Designing an antibody against a bacterial EIIA domain

How does an antibody grip a surface where oily side chains lie among histidines and charges of both signs? It must cover the nonpolar parts while offering partners to polar groups that lose their water. Our target is the EIIA type-1 domain of the N-acetylglucosamine-specific PTS component EIICBA from Klebsiella pneumoniae. All structures and binding effects here are computed, and none is measured.

Target sequence: DEAFASKAVGDGIAVKPTDNIVVAPAAGTVVKIFNTNHAFCLETNNGAEIVVHMGIDTVALEGKGFKRLVEEGTDVKAGEPILEMDLDFLNANARSMISPVVCSN

Starting antibody Fv: VH: QVQLQQSGPRLVRPSQTLSLTCAISGDSISTENVYWSWIRQSPSRGLEWLGRTGLGYNRYDDYAVSVKSRITVNPDTSRNQFTLQLNSVTPEDTALYYCARLVNDEYHIRAYFDYWGQGTLVTVSS VL: QSALTQPASVSGSPGQSITISCTGTSSNKLLLHADSWYQQHPDKAPKVLLYEVSKRPSGVSSRFSGSKSGNTASLTISGLQAEDQADYHCSSGFLYDSPVFGGGTKLTVL

The predicted pose of the binder on its target:
Amino acid sequence: DEAFASKAVGDGIAVKPTDNIVVAPAAGTVVKIFNTNHAFCLETNNGAEIVVHMGIDTVALEGKGFKRLVEEGTDVKAGEPILEMDLDFLNANARSMISPVVCSN
Amino acid sequence: QVQLQQSGPRLVRPSQTLSLTCAISGDSISTENVYWSWIRQSPSRGLEWLGRTGLGYNRYDDYAVSVKSRITVNPDTSRNQFTLQLNSVTPEDTALYYCARLVNDEYHIRAYFDYWGQGTLVTVSS
Amino acid sequence: QSALTQPASVSGSPGQSITISCTGTSSNKLLLHADSWYQQHPDKAPKVLLYEVSKRPSGVSSRFSGSKSGNTASLTISGLQAEDQADYHCSSGFLYDSPVFGGGTKLTVL
Repeated sequence: DEAFASKAVGDGIAVKPTDNIVVAPAAGTVVKIFNTNHAFCLETNNGAEIVVHMGIDTVALEGKGFKRLVEEGTDVKAGEPILEMDLDFLNANARSMISPVVCSN
Repeated sequence: QVQLQQSGPRLVRPSQTLSLTCAISGDSISTENVYWSWIRQSPSRGLEWLGRTGLGYNRYDDYAVSVKSRITVNPDTSRNQFTLQLNSVTPEDTALYYCARLVNDEYHIRAYFDYWGQGTLVTVSS
Repeated sequence: QSALTQPASVSGSPGQSITISCTGTSSNKLLLHADSWYQQHPDKAPKVLLYEVSKRPSGVSSRFSGSKSGNTASLTISGLQAEDQADYHCSSGFLYDSPVFGGGTKLTVL
């Protein structure tokens, strides 16, 4: 059922989502959700800064197809929902839904 | 070598529109993964980013909340330049205005300004 | 109030090393190693010295180095020279958010 495509991209991985819900990759605090809701930053309990960025050039959609499910400053567990996507809209309108997950420190 | 050359009037009356132009040499306004920005500087507020435009896969414009209702940044591909238009100016818009090129990292997340124009001091006064 | 906090001024003698700090605020924390530093001589435009905490663009002297610890970034200038006298601005920037700047630090040499 799951059809994730994973690739190594510099300091992280890239995945192709098949589910509308984007979850926290680890326990920590959601320290930033970008204004268009297409990306967020998690500071893990051990101090790693992880960025999850949904799609390529998706900022140009101006938030369409994305919804935040939590607010900045929220403590979360691994697997806790962070963003909701409309994948039908996004696959039809985004350049690509290949999504980087990067440790920035 | 990328150079940004600014032009435009230095005195604007209150309630009018401030218009400045930034001409680009050594690069194309259509270059992917770069964004063309306006930043201003005043003694009371220091450096303040105003907005950007980019002509990547899709055009992307973004503006500072403080000026969002009054600002437009427009690319002109035929002249390889971009403009700032700031409507309904007041004396509080008096500042030194810079254009600058914003570049981002390979993940399209972090960004910084690598080339700046020479600056234009704009006074808003009766 | 500036989005990032810098000391208003610092001074040093030629040949010394000096450090300029840049501290995030509760509303503008320094995240994701996205801070950058700009040098501005009087009546001149800013010029980038460092980006992504410690990376130097081509042409920038190795005398300029950067670091970050927690919510504070630091610019260190070693072997201080007269031409280093300028204003120094820190910034935190993302493509998808408004870039923010510190209030600037005036460096006086001698």

Numbering runs sequentially along each chain rather than following an antibody scheme. Antibody residues carry VH or VL, and unprefixed residues belong to the target. The baseline is the best design so far.

1. Q: How does VL L31R/L32F fare against the starting baseline? A: It is predicted to fare about equally. VL Phe32 keeps leucine's contacts with Cys41 and Val51 and adds packing against Glu49, Ile50 and Ser104, while VL Arg31 trades Lys32 for Glu49. Hydrogen bonds to Asp11 and His53 disappear elsewhere, perhaps offsetting the gain. Neither substitution is kept.

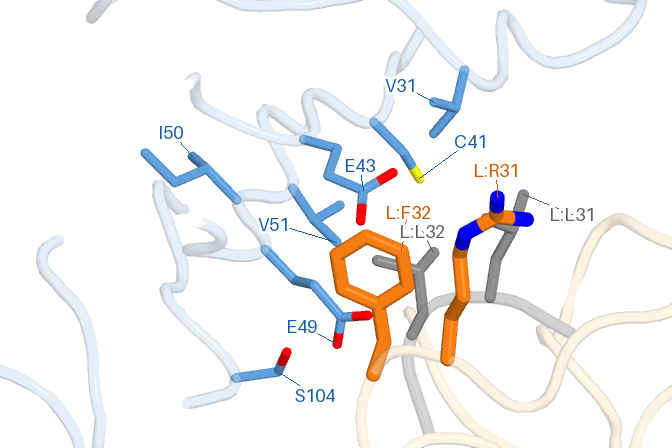
VL L31R/L32F near Val31, Cys41, Glu49 and Val51, with old side chains gray, new ones orange and target residues blue. The close-ups each come from a single predicted structure, whose polar contacts are dashed; a bond that most other predictions lack is treated as absent in the text.

2. Q: Does VL L32T/Y96Q strengthen or weaken the complex? A: It weakens it, by prediction, and no reliable pose emerges. In the baseline, VL Leu32 lies against Cys41 and Val51, while VL Tyr96 touches Phe34, His38 and Val59 and hydrogen-bonds to His53. Smaller polar replacements may cover these patches poorly, but we cannot separate their effects.

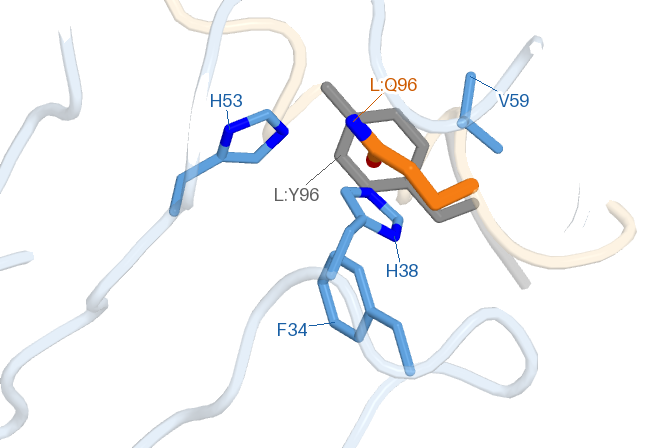
VL Y96Q with Phe34, His38, His53 and Val59.

3. Q: What is the verdict on VL F94L/Y96N? A: Favorable, with stronger predicted binding. VL Leu94 keeps Phe34 but releases Lys32. VL Asn96 still meets Phe34, His38 and Val59, though it lacks tyrosine's hydrogen bond to His53. These losses do not explain the gain, but they suggest that neither aromatic ring is essential. Both substitutions enter the baseline.

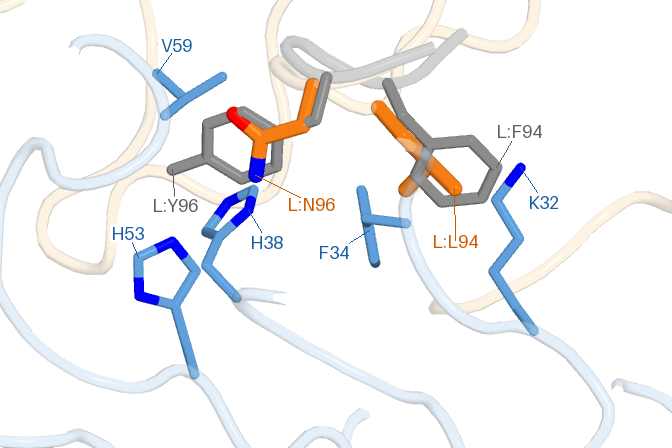
VL F94L/Y96N with Lys32, Phe34, His38, His53 and Val59.

4. Q: Does VL L32F outperform the baseline? A: No, predicted performance is on par, so leucine stays. The ring preserves contacts with Cys41, Val51 and Ser104, and the backbone still hydrogen-bonds to Glu49. It also reaches Lys32, which VL Leu31 gives up, so the extra bulk may simply redistribute packing.

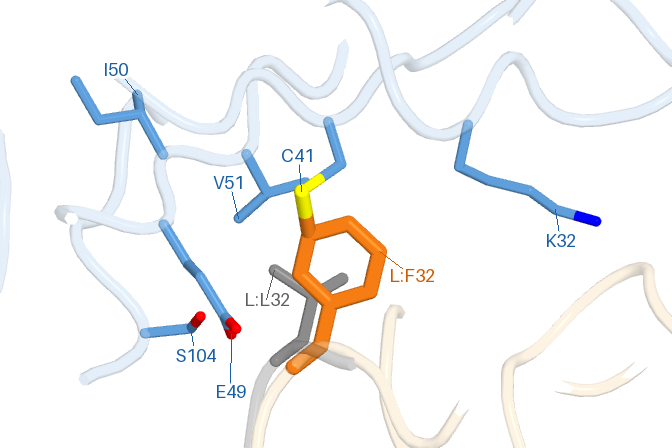
VL L32F with Lys32, Cys41, Glu49, Val51 and Ser104.

5. Q: Is VH Y57D/VL L32Y beneficial, detrimental or neutral? A: Strongly detrimental in the prediction, with no trustworthy pose. The pair removes the VH Tyr57 ring from Arg95 and introduces a hydroxyl where VL Leu32 meets Cys41 and Val51. Burying that hydroxyl without a partner could be costly, although the new aspartate could also be responsible.

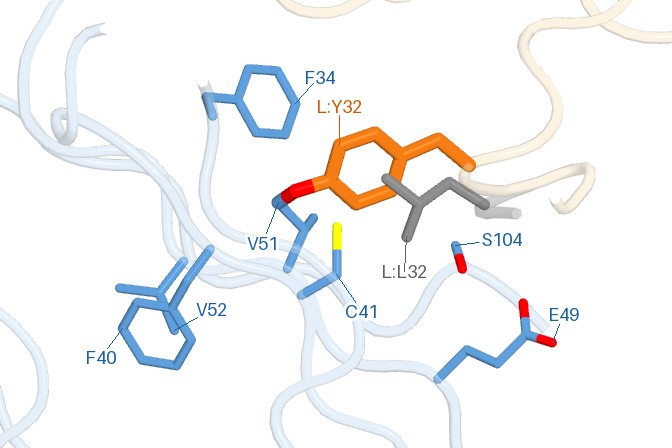
VL L32Y with Phe34, Cys41, Glu49 and Val51.

6. Q: How does VH H108R/VL L32F affect the bound state? A: The modelled bound state is destabilised. VH Arg108 replaces histidine's hydrogen bond to Asp57 with a salt bridge and touches Ile56, but it also approaches the positive Arg95. VL Phe32 packs more widely yet loses the backbone hydrogen bond to Glu49. Since VL L32F alone is neutral, suspicion falls on the arginine, whose repulsion may outweigh its attraction.

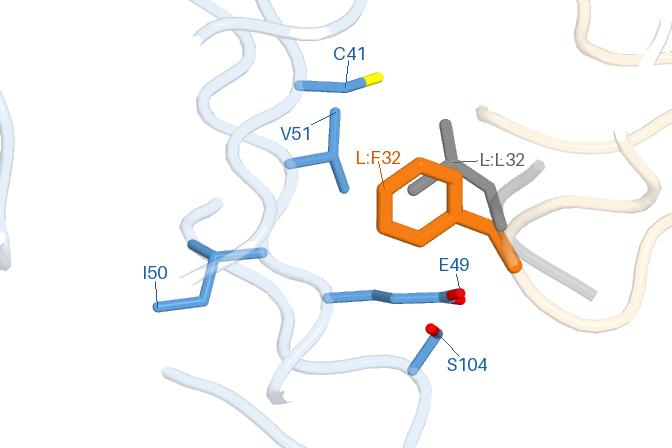
VL L32F with Cys41, Glu49, Ile50, Val51 and Ser104.

7. Q: How does VH R110Y/VL D97S fare against the baseline? A: It is predicted to fare far worse. VH Arg110 only grazes Ser104 in the baseline, whereas VL Asp97 forms a salt bridge with Lys32 that serine cannot reproduce. Losing that charge pair is a plausible cause, but the variant's pose is too uncertain to read, and neither substitution is tested alone.

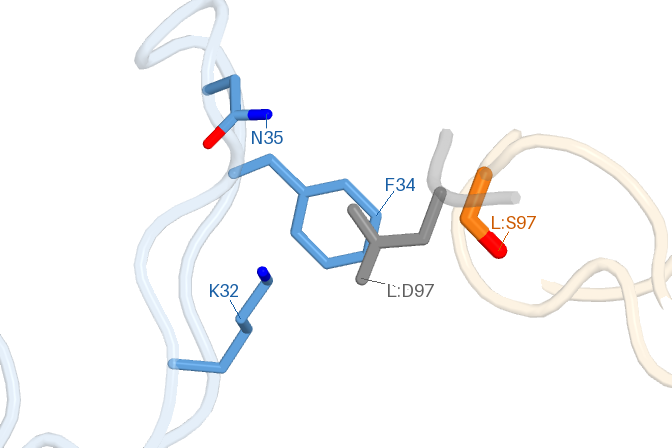
VL D97S with Lys32, Phe34 and Asn35.

8. Q: Does VH Y107L/VL D97E strengthen or weaken the complex? A: It is predicted to do neither. VH Leu107 exchanges tyrosine's hydrogen bond to the Val9 backbone for packing against that residue, retaining Pro100 and Val102. VL Glu97 preserves the Lys32 salt bridge and adds a hydrogen bond to the Asn35 backbone. Conserved packing and charge may explain the tie, and the baseline stands.

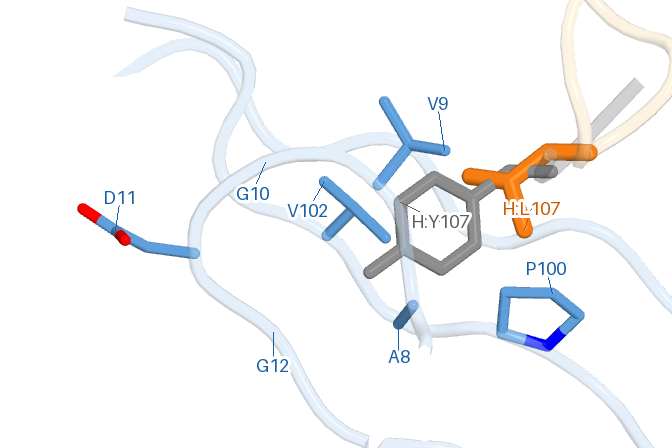
VH Y107L with Val9, Pro100 and Val102.

9. Q: What is the verdict on VH I109L? A: Favorable, with tighter computed binding. VH Ile109 touches Val51 and His53, and leucine extends this to Pro100 and Val102, taking them over from VH Tyr107. The pose shifts, and VH Glu106 gains a hydrogen bond to His53. Moving the side chain's branch one carbon outward apparently suits this largely nonpolar patch without adding volume. The substitution joins the baseline.

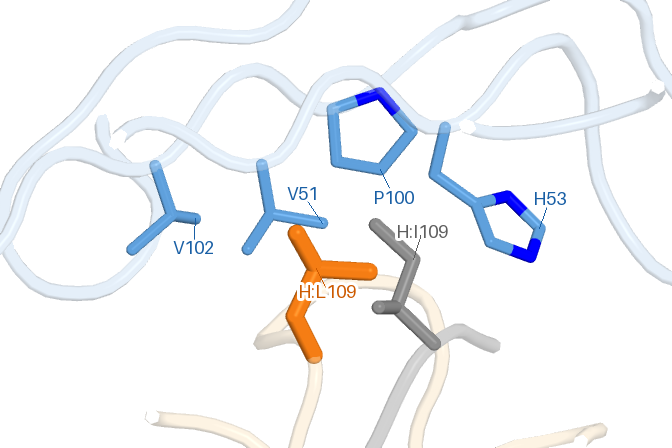
VH I109L with Val51, His53, Pro100 and Val102, the old binder laid onto the new pose.

10. Q: Does VL L31R outperform the baseline? A: No, it is predicted to underperform. VL Leu31 rests against Lys32 and Cys41, whereas arginine merely brushes Val31. The antibody shifts, and VH Leu109 loses Pro100 and Val102. The cost may therefore include both local packing and contacts made by the other chain.

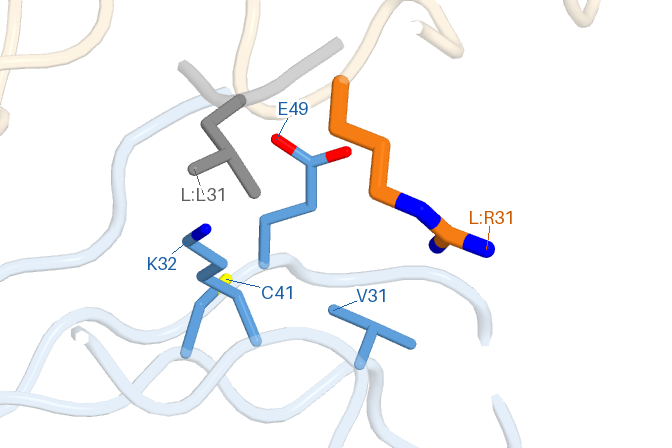
VL L31R with Val31, Lys32, Cys41 and Glu49.

11. Q: Which label fits VH Y57V/VL L30T: beneficial, detrimental or neutral? A: Detrimental to predicted binding. VH Val57 retains Arg95 and hydrogen-bonds to Asp57 through its backbone. VL Thr30 meets Val31 and Glu72, where leucine only skims Glu49. However, the pose moves and VH Glu106 loses its hold on His53, which may outweigh these local gains.

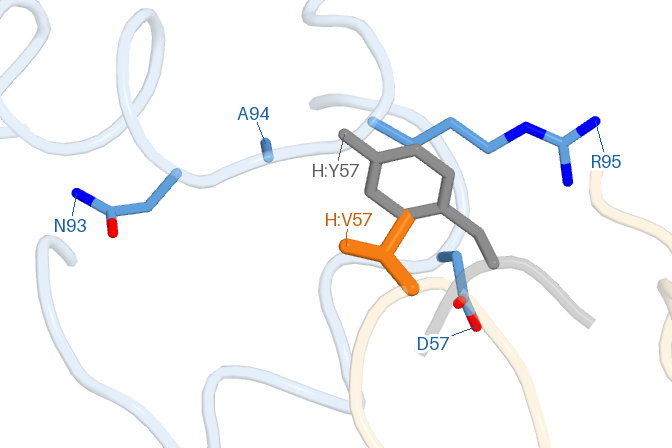
VH Y57V with Asp57, Asn93, Ala94 and Arg95.

12. Q: What does VH E106W/VL L32E do to the bound state? A: It is predicted to destabilise it severely, leaving no dependable pose. Tryptophan removes the VH Glu106 carboxylate, which hydrogen-bonds to His53 and the Asp57 backbone. Meanwhile, VL Glu32 puts a negative charge on a residue whose backbone bonds to Glu49 in the baseline. Lost bonds, crowding or repulsion could each contribute.

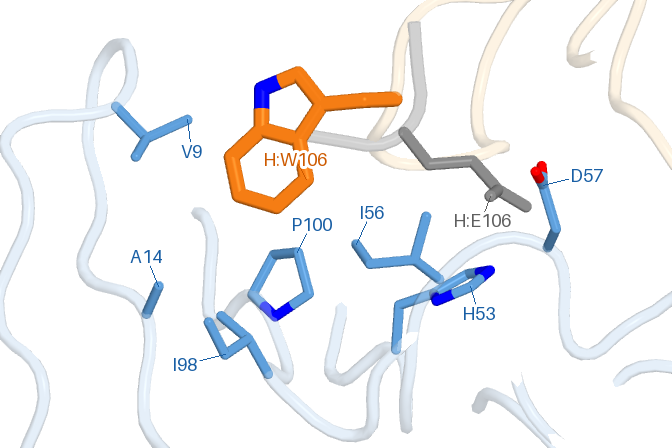
VH E106W with His53, Ile56, Asp57 and Pro100.

13. Q: How does VL L31R/D97E compare with the baseline? A: About equally in predicted binding, so it is not retained. VL Arg31 leaves Lys32 and Cys41 for Val31, while VL Glu97 keeps the Lys32 salt bridge but nears the negative Glu72. In the shifted pose, VH Glu106 gains a hydrogen bond to His38 and loses one to Asp57. The rearrangement may offset the cost that arginine carries alone.

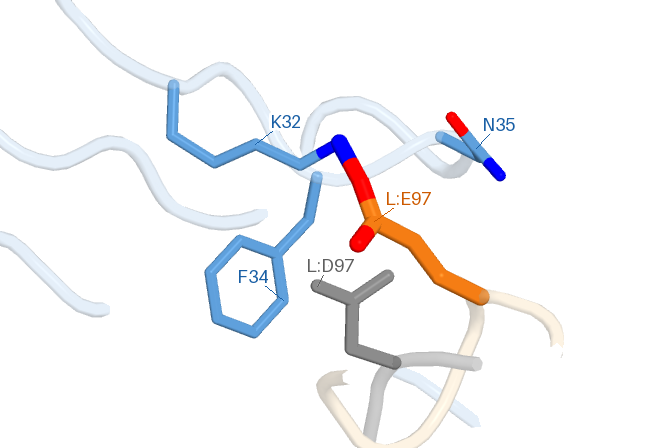
VL D97E with Lys32, Phe34 and Asn35.

14. Q: On the present baseline, does VL L31R/L32F strengthen or weaken the complex? A: Neither, as modelled. The pose shifts, and VL Arg31 gives up Lys32 and Cys41 for a glancing contact with Thr29. VL Phe32 meets Val31 and Gly73 instead of Glu49 and Ser104. The contacts do not readily explain the tie, and the baseline is unchanged.

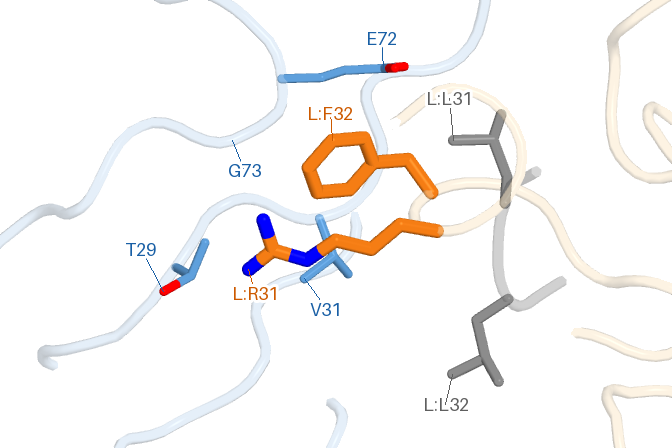
VL L31R/L32F with Thr29, Val31, Glu72 and Gly73, the old binder laid onto the new pose.

15. Q: What is the verdict on VH N33D/VL N96D? A: Favorable, as binding is predicted to strengthen. VH Asn33 scarcely reaches Arg95, but aspartate forms a salt bridge with it, despite the nearby Asp57. VL Asp96 keeps Phe34 and Val59 and now hydrogen-bonds to His38 as well as His53. Carboxylates pair well with arginine and accept hydrogen bonds from histidine, so either substitution could help. Both are carried forward.

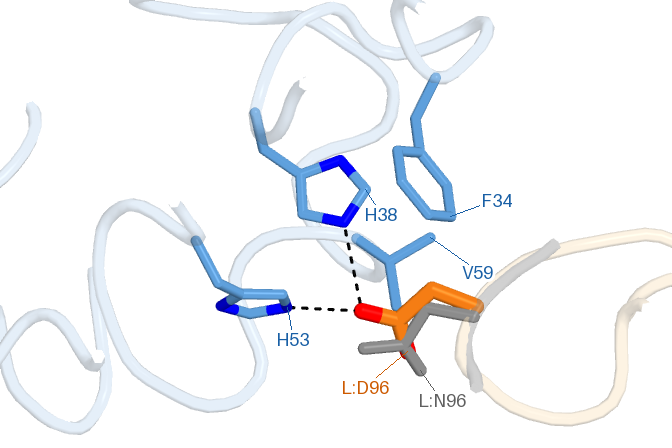
VL N96D with Phe34, His38, His53 and Val59.

16. Q: Does VH Y57V alone outperform the baseline? A: No, the prediction puts them level, and tyrosine stays. Valine loses Ala94 but still touches Arg95, so the ring seems dispensable. This points toward VL L30T, or the combination, as the trouble in trial 11, although the baseline differs.

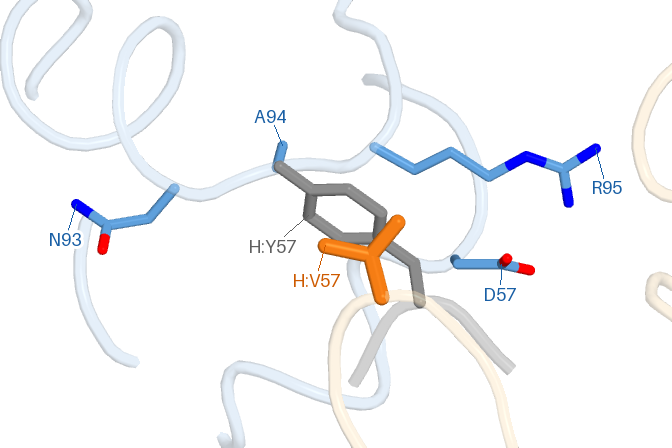
VH Y57V with Asp57, Ala94 and Arg95.

17. Q: Is VL D96N/D97E beneficial, detrimental or neutral? A: It is predicted to be detrimental. VL Asn96 keeps only Val59, losing Phe34 and both histidine hydrogen bonds. VL Glu97 holds Lys32 and adds bonds to Asn35, but the pose shifts, and VH Glu32 and VH Asp33 lose their salt bridges to Arg95. Because VL D97E is tolerated in other pairs, losing the VL Asp96 carboxylate is the likelier cause.

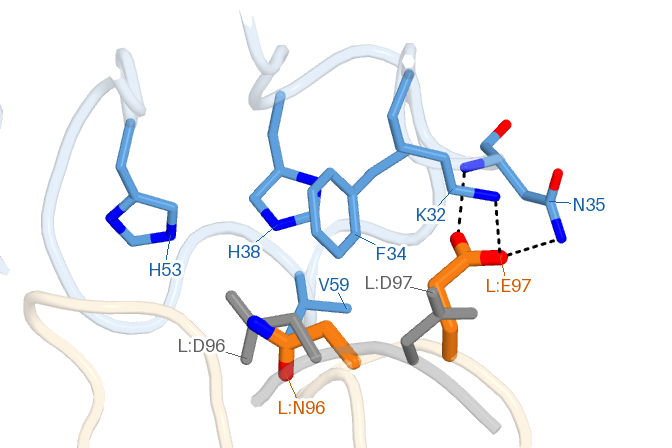
VL D96N/D97E with Lys32, Phe34, Asn35, His38, His53 and Val59.

The best design is that of trial 15, which differs from the start by VH N33D/I109L and VL F94L/Y96D. Its predicted binding is far better than the starting antibody's, with moderate confidence in the modelled interface.

Final design: VH: QVQLQQSGPRLVRPSQTLSLTCAISGDSISTEDVYWSWIRQSPSRGLEWLGRTGLGYNRYDDYAVSVKSRITVNPDTSRNQFTLQLNSVTPEDTALYYCARLVNDEYHLRAYFDYWGQGTLVTVSS VL: QSALTQPASVSGSPGQSITISCTGTSSNKLLLHADSWYQQHPDKAPKVLLYEVSKRPSGVSSRFSGSKSGNTASLTISGLQAEDQADYHCSSGLLDDSPVFGGGTKLTVL

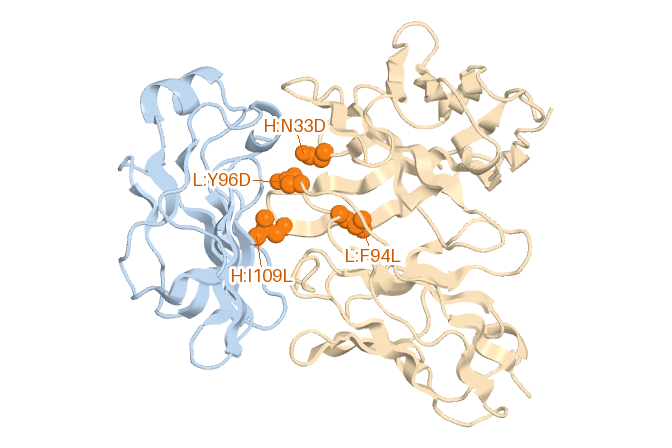
The final complex, target pale blue and antibody pale orange, with side chains that differ from the start shown as orange spheres.

What, then, does this target want? The predictions favor aliphatic packing combined with well-placed carboxylates. VH Leu109, the only gain isolated as a single substitution, covers Val51, His53, Pro100 and Val102. VL Leu31 lies against Lys32 and Cys41, while VL Leu32 offers its backbone to Glu49. Among the acids, VL Asp96 engages His38 and His53, VH Glu106 also bonds to His53, and VH Glu32 and VH Asp33 pair with Arg95. Either aspartate or glutamate at VL 97 can pair with Lys32.

Extra aromatic bulk brings little predicted benefit: phenylalanine at VL 32 only matches leucine, and tyrosine at VH 57 only matches valine. The predictions discourage introducing arginine alone at VL 31. On the less certain evidence of paired substitutions, they also discourage polar or charged side chains at VL 32, a positive charge near Arg95, and removal of the carboxylates at VH 106, VL 96 or VL 97.